# Designing a minibinder for a Pigmentiphaga FAS1 domain-containing protein

The target is a FAS1 domain-containing protein from Pigmentiphaga, or possibly one domain of it.

Target sequence: MRITHIPGVAAMVLALGLMSSMPAMSRNIVDTAATAGMFSSWLNAVREAGMEQALKSQGPYTVFAPSDEAFAKLPAAQRDALKDKETLVRVVKLHMAAGKILLKDAKEGTRIETEAGKTLTVHRKDRSLRLNEAEVLEPDVEVDNGVINVLDMVLFP

Starting minibinder: DPLAGYSPAERRRILNAARRQRLGNEIAARAQILFAQAGGDEEARKEIIRQAMRGIKEVPKLP

In silico complex, binder last:
């Protein structure tokens, strides 16, 4: 590569680093949830489960992200169960589905297969949308590598 | 100039990404203020979450 007319070495190094790791340019699941500032507990669980890189750079995935308030509502027994790594991984995977699934297209009774190997059932009543018992506060937040759906409670197997 | 090495199309993408980040940060900061005002009112806090995430969902992808 002949770069005699490109600004100095420092600018070239910054440009190459920016091109190879354009994190500020990508609207991935992890960075979008982090920017919103209300999914800290879920993102911590994702990281502890070893799924952060997958949700950041792979996919497409559909995630069902509980808010921090949803995590605060966990009963003590369930909160204690999440201290076990195997249980944590299973719960994080219950909030993930392969592919791009838009809940606006899902009818009452639609079953969504999760990465945990269990299904979630879509319920529609009046204007309320639920996955199993969890209310979907805002569905179909589309990002570059998938979809985020906001839940008002943590799903537990 | 940190953008000097980029084509016009690349500059637009970088600037649009920065704008989206700033809008998202503003939405999140506003939500934190509203959470503090709502206190323990669960339905008010759910509505704050709905409005914030709807705002993030609707941030336009500008050329």
């Amino acid at each position: 590569m002949r770069i005699t007319h490109i600004p100095g070495v420092a600018a070239m190094v910054l440009a190459l680093g920016l091109m190879s790791s354009m994190p500020a340019m990508s609207r991935n699941i992890v960075d979008t949830a982090a920017t919103a500032g209300m999914f800290s507990s879920w993102l911590n669980a994702v990281r502890e489960a070893g799924m952060e890189q997958a949700l950041k750079s792979q996919g497409p995935y559909t995630v069902f992200a509980p808010s921090d308030e949803a995590f605060a509502k966990l009963p003590a027994a369930q909160r204690d169960a999440l201290k076990d790594k195997e249980t944590l991984v299973r719960v994080v995977k219950l909030h993930m589905a392969a592919g791009k699934i838009l809940l606006k297209d899902a009818k009452e009774g639609t079953r969504i297969e999760t990465e945990a190997g269990k299904t979630l059932t879509v319920h529609r009543k009046d204007r309320s949308l639920r996955l199993n018992e969890a209310e979907v506060l805002e569905p179909d937040v589309e990002v570059d590598n998938g979809v985020i759906n906001v839940l008002d409670m943590v799903l537990f197997p | 100039d940190p953008l000097a090495g980029y084509s016009p199309a690349e500059r637009r993408r970088i600037l649009n990404a920065a704008r989206r980040q700033r809008l998202g940060n503003e939405i999140a900061a506003r939500a934190q203020i509203l959470f503090a005002q709502a206190g323990g009112d669960e339905e008010a806090r759910k509505e704050i979450i709905r409005q914030a995430m709807r705002g993030i969902k609707e941030v336009p992808k500008l050329p």

All structures and binding outcomes here are computer predictions, not measurements.

## Y6R + K57M

In the computational model, does Y6R + K57M tighten or loosen the complex? It loosens it greatly, and the starting design remains the running best.

Binder loop position 6 makes no lasting contact with either side chain. K57, in the second helix, forms a salt bridge with target E138, hydrogen-bonds to the P139 backbone and lies against D140 and V141. The binder repositions, and M57 meets target R27, V141 and V143 instead. Losing a positive charge beside acidic residues is the likely cost, though the substitutions are not tested separately.

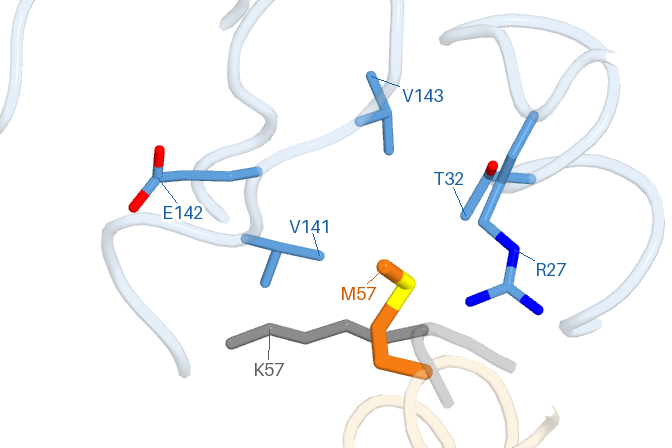
K57M near target R27, V141 and V143, with the old binder overlaid on the new pose, the old side chain gray, the new one orange and target residues blue. Here and below, any dashes link polar atoms that lie close in one sampled model; the discussion ignores those that don't recur across predictions.

## F35L + E42D

Does F35L + E42D weaken predicted binding? No, it strengthens it, and this mutant becomes the running best.

In the binder's first helix, F35 rests against target M38, while L35 has no regular partner. In the second, D42 keeps the salt bridge that E42 makes with target K73 but lies near the like-charged E69. Neither change explains the gain. The binder also settles differently, letting its R50 hydrogen-bond to the target's L137 backbone, which may help.

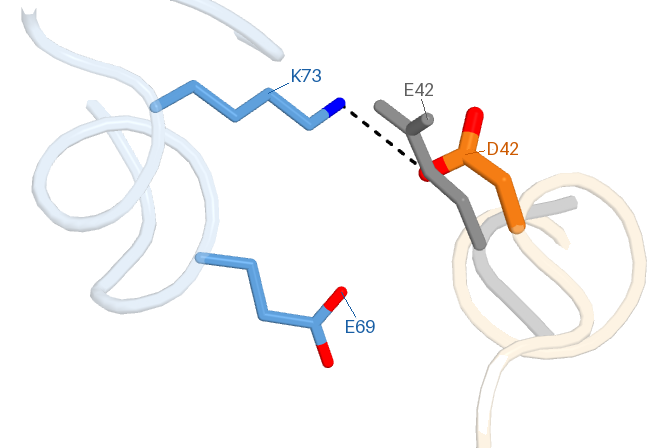
E42D beside target E69 and K73.

## R50H + R54M

Relative to the running best, is R50H + R54M predicted to bind more tightly or more loosely? Far more loosely, and the mutant is dropped.

Both arginines project from the binder's second helix toward an acidic target loop. R50 pairs with E135 and holds L137, while R54 pairs with E138. The mutant cannot be placed reliably, so its contacts are unknown. Methionine is neutral and histidine mostly so, suggesting that this loop needs positive partners, though either substitution could be responsible.

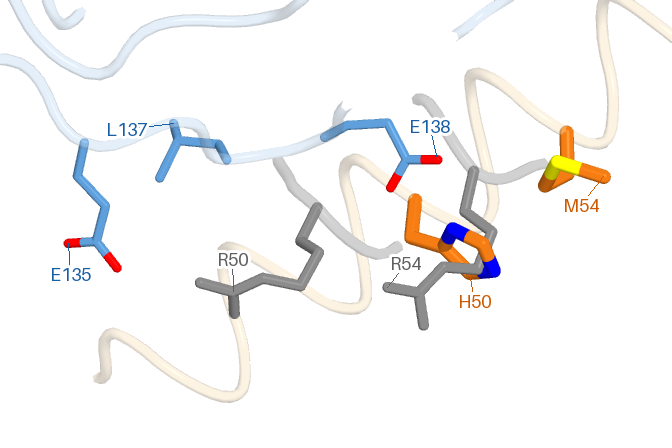
R50H + R54M with target E135, L137 and E138.

## A18R

Does A18R tighten or loosen the modelled complex? Neither; it is about the same, so the running best stands.

A18, in the binder's first helix, only grazes target P23, and R18 only grazes M22. The new charge finds no partner, which fits a position at the edge of the interface.

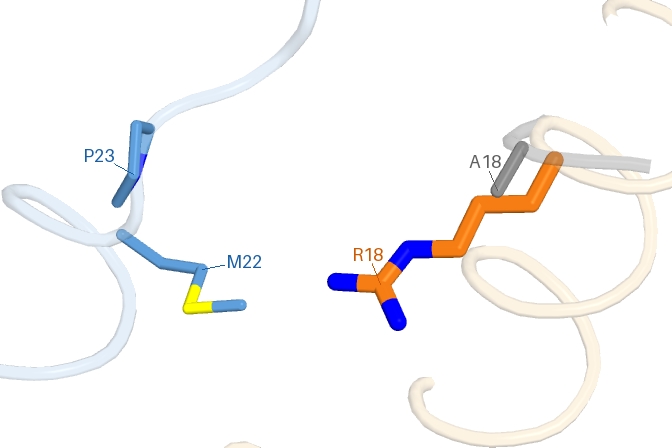
A18R near target M22 and P23.

## A17F + A18R + D42E

Is A17F + A18R + D42E expected to weaken binding? No, it is expected to strengthen it, and all three substitutions enter the running best.

Binder A17 has no stable contact, but F17 reaches target M25 and S26. The binder adjusts its position, bringing its Y6 against target M22 and P23 and its E10 against M22. Restoring E42 keeps the bridge to target K73 without the close approach to E69. R18 has no steady partner and changes little on its own, so the aromatic ring against a flexible methionine, the longer acid or both probably account for the gain.

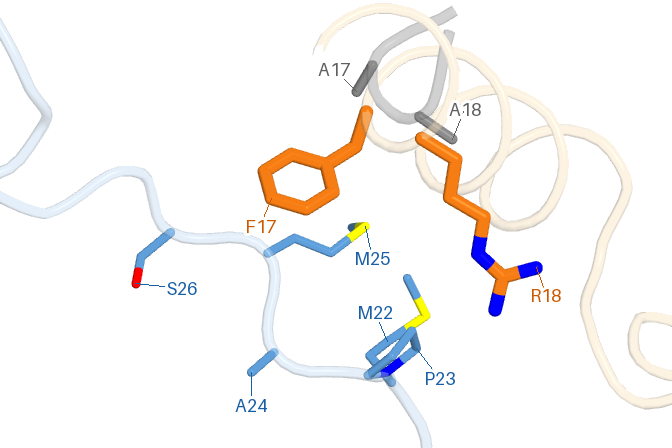
A17F + A18R along target residues M22 to S26.

## R13Q + E42M

Does the model make R13Q + E42M a tighter or a looser binder than the running best? Neither; predicted affinity roughly matches, and the mutant is not kept.

In the binder's first helix, R13 and Q13 both just brush target M22 and M25. M42 gives up the salt bridge to target K73 and only skims E69. Unless the substitutions offset each other, that bridge contributes little.

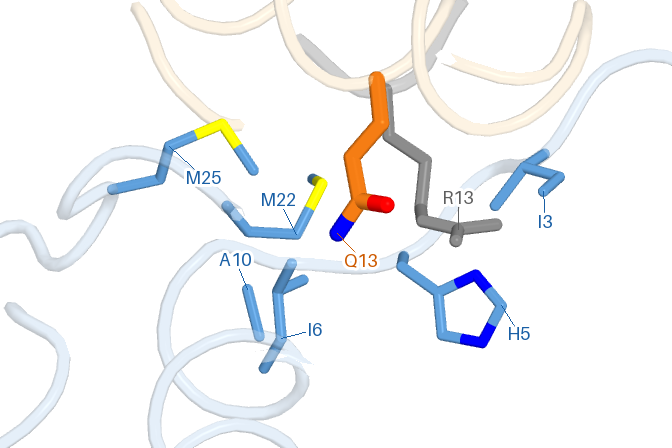
R13Q near target M22 and M25.

## A28E

In the model, does A28E tighten or loosen the complex? It loosens it sharply, and alanine stays.

A28, in the binder's first helix, sits against target A36. E28 touches both A36 and G37, while binder F17 loses target S26. The extra contact probably reflects crowding: glutamate brings bulk and a charge to a close-fitting spot with no positive partner.

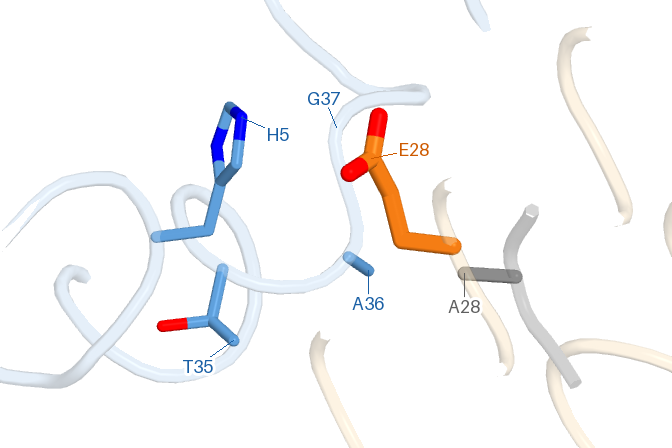
A28E against target T35, A36 and G37.

## A52V

Does A52V weaken computed binding? Yes, by a wide margin, so it is discarded.

A52, in the binder's second helix, makes only light contact with target M38. V52 presses against that methionine, and the binder moves. Although both partners are hydrophobic, there may be too little room for a branched side chain, and valine also suits a helix less well than alanine.

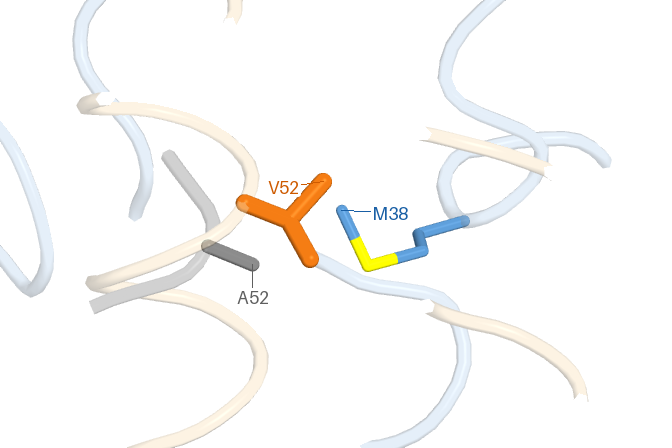
A52V beside target M38.

## Q32K + L35I

Against the running best, is Q32K + L35I a tighter or a looser binder in the prediction? Looser, and neither substitution is carried forward.

Q32, in the binder's first helix, hydrogen-bonds to the backbone of target G37, whereas K32 merely comes near it. Position 35 stays marginal, with leucine grazing target E69 and isoleucine grazing M38 and E69. The lost hydrogen bond is the likelier cause, though isoleucine may contribute.

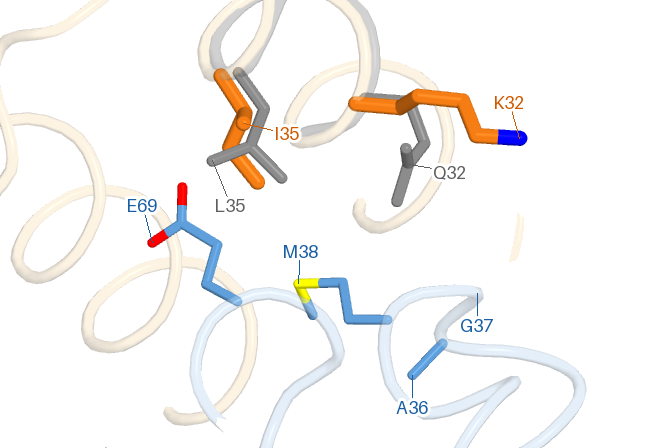
Q32K + L35I near target G37, M38 and E69.

## N25D

Does N25D tighten or loosen the computed complex? Neither; it is essentially unchanged, and the running best keeps asparagine.

This position in the binder's first helix has only slight contact with target T35 before and after. Aspartate is nearly the same shape as asparagine, and its charge appears tolerable where contact is so light.

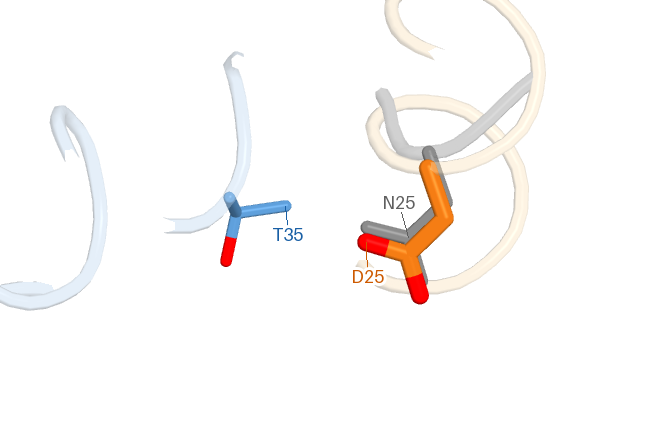
N25D beside target T35.

## F17W + K46V + I56T

Does F17W + K46V + I56T weaken predicted binding? Yes, severely, and the running best is retained.

Beforehand, binder F17 lies against target M25 and S26. K46, in the second helix, bridges to target E135 and D152 and leans on L137. I56 covers target A36, and its backbone hydrogen-bonds to R27. The substitutions enlarge a ring, remove a charge and make a hydrophobic contact more polar. With no dependable structure for the mutant, their effects cannot be separated here.

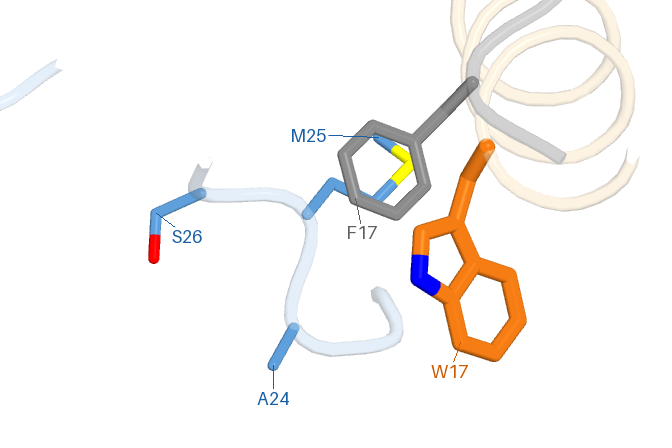
F17W near target A24, M25 and S26, with the mutant overlaid on the earlier design's pose.

## K46V

Is K46V alone predicted to be a tighter or a looser binder than the running best? Much looser, so lysine stays.

Again the model finds no convincing placement. Valine is short and cannot offer the polar tip that binder K46 extends to target E135 and D152. This substitution is enough to explain the previous mutant's result, leaving the effects of F17W and I56T unknown.

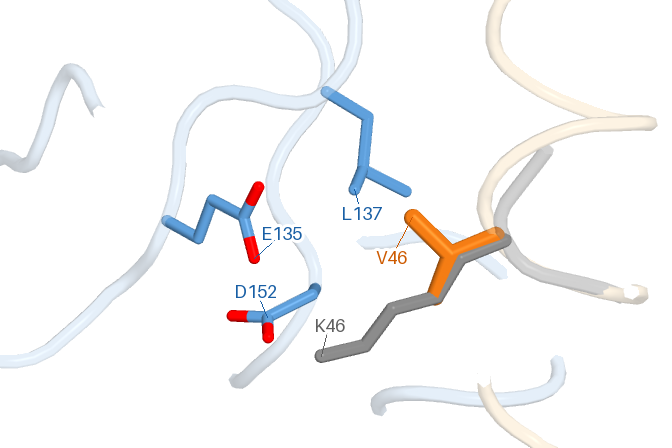
K46V near target E135, L137 and D152, with the mutant overlaid on the earlier design's pose.

## F17Y + Q32M + K57Q

In the computational model, does F17Y + Q32M + K57Q tighten or loosen the complex? It loosens it substantially, and the mutant is set aside.

The binder shifts, and its Y17 keeps target M25 but not S26. M32 loses the hydrogen bond to target G37. Q57 hydrogen-bonds to the target's D140 backbone and touches V141, but gives up the E138 salt bridge and the bond to P139. No single substitution can be blamed, although replacing Q32 or K57 has accompanied a predicted loss each time.

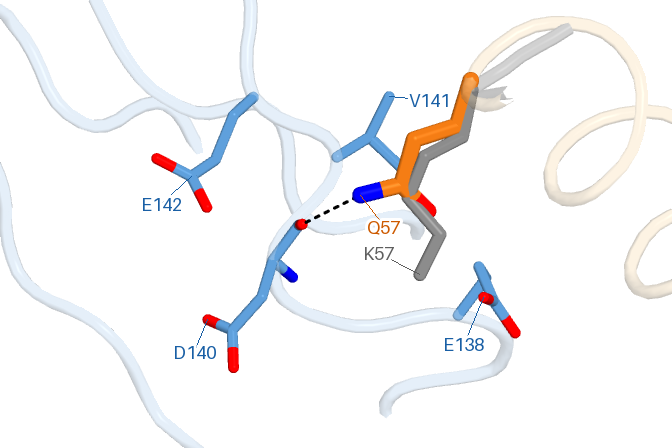
K57Q near target E138, D140 and V141, with the old binder overlaid on the new pose.

## P60V

Does P60V weaken modelled binding? No, it strengthens it, and this mutant is the new running best.

P60, near the end of the binder's second helix, rests against target R27. V60 makes a backbone hydrogen bond to R27 instead. Proline lacks a backbone NH and restricts the chain, so the benefit may come from freeing the backbone. As the binder resettles, its Q21 hydrogen-bonds to target T35 and its R20 lies against R27 despite their like charges, while contacts with target P23 and S26 fall away.

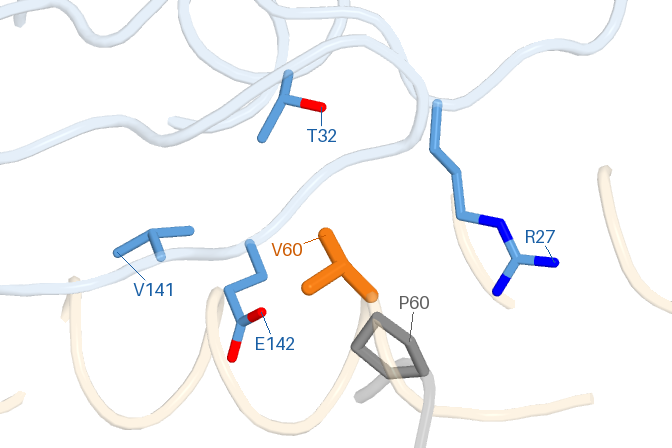
P60V near target R27, T32, V141 and E142.

## K61P

Relative to the running best, does K61P give tighter or looser predicted binding? Looser, so it is not adopted.

Both K61 and P61, at the end of the binder's second helix, only brush target R27. Elsewhere, binder Y6 and I14 regain target P23 and F17 meets R27, but Q21 loses its hydrogen bond to T35. Proline may constrain the tail and so alter how the first helix sits.

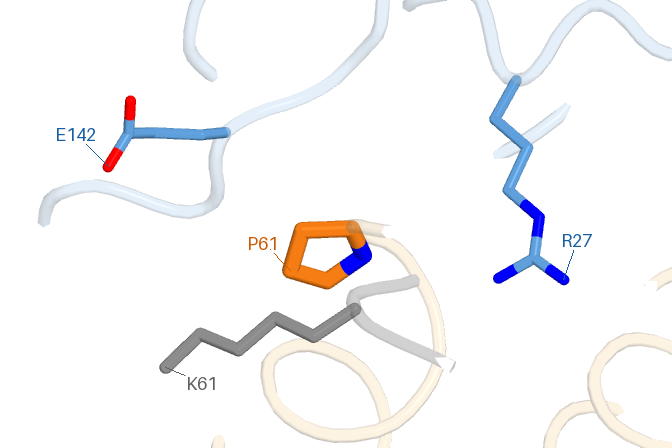
K61P near target R27 and E142.

## K46Y

Does K46Y tighten or loosen the modelled complex? Neither; it is about as tight as before, and the running best keeps lysine.

Binder Y46 gives up the salt bridges to target E135 and D152, but hydrogen-bonds to K73 and D152 and still lies against L137 and D152. Compared with valine, this suggests that the position needs reach and a polar tip more than a positive charge.

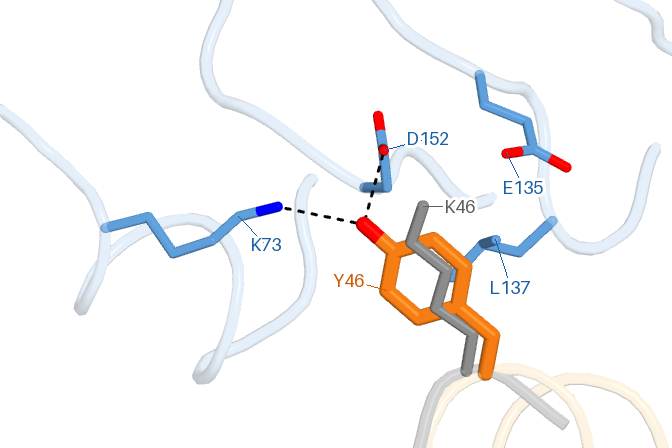
K46Y among target K73, E135, L137 and D152.

## The final design

The overall best carries A17F + A18R + F35L + P60V, with position 42 back at glutamate. It is predicted to bind far better than the starting design, and its interface is modelled with confidence.

Final sequence: DPLAGYSPAERRRILNFRRRQRLGNEIAARAQILLAQAGGDEEARKEIIRQAMRGIKEVVKLP

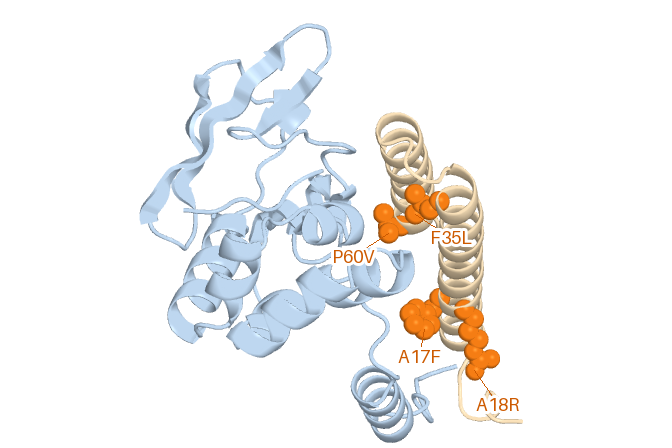
The final complex, with the target pale blue, the binder pale orange and side chains that differ from the start as orange spheres.

## What the predictions favor

The predictions favor a second helix that presents long, positive side chains to the target's acidic loop: R50 to E135, and R54 and K57 to E138. That evidence comes from combined substitutions. Binder position 46 needs to reach target L137 and D152 with a polar tip, which lysine and tyrosine do and valine does not.

Alongside, binder I49, M53 and I56 cover a hydrophobic patch that includes target A36, M38, F39, L137 and V150, although none is tested alone. Small alanines are preferred at binder positions 28 and 52, facing target A36 and M38.

On the first helix, the favored design has F17 against target M25, with Q21 and Q32 hydrogen-bonding to T35 and the G37 backbone. Its tail offers backbone hydrogen bonds to target R27 from V60 and L62. Binder positions 13, 18, 25 and 42 appear tolerant of the substitutions tried.

The predictions argue against added bulk at binder positions 28 and 52, a short nonpolar residue at 46, proline at 60 or 61, and stripping the positive charges that face target E135 and E138 from positions 50, 54 and 57.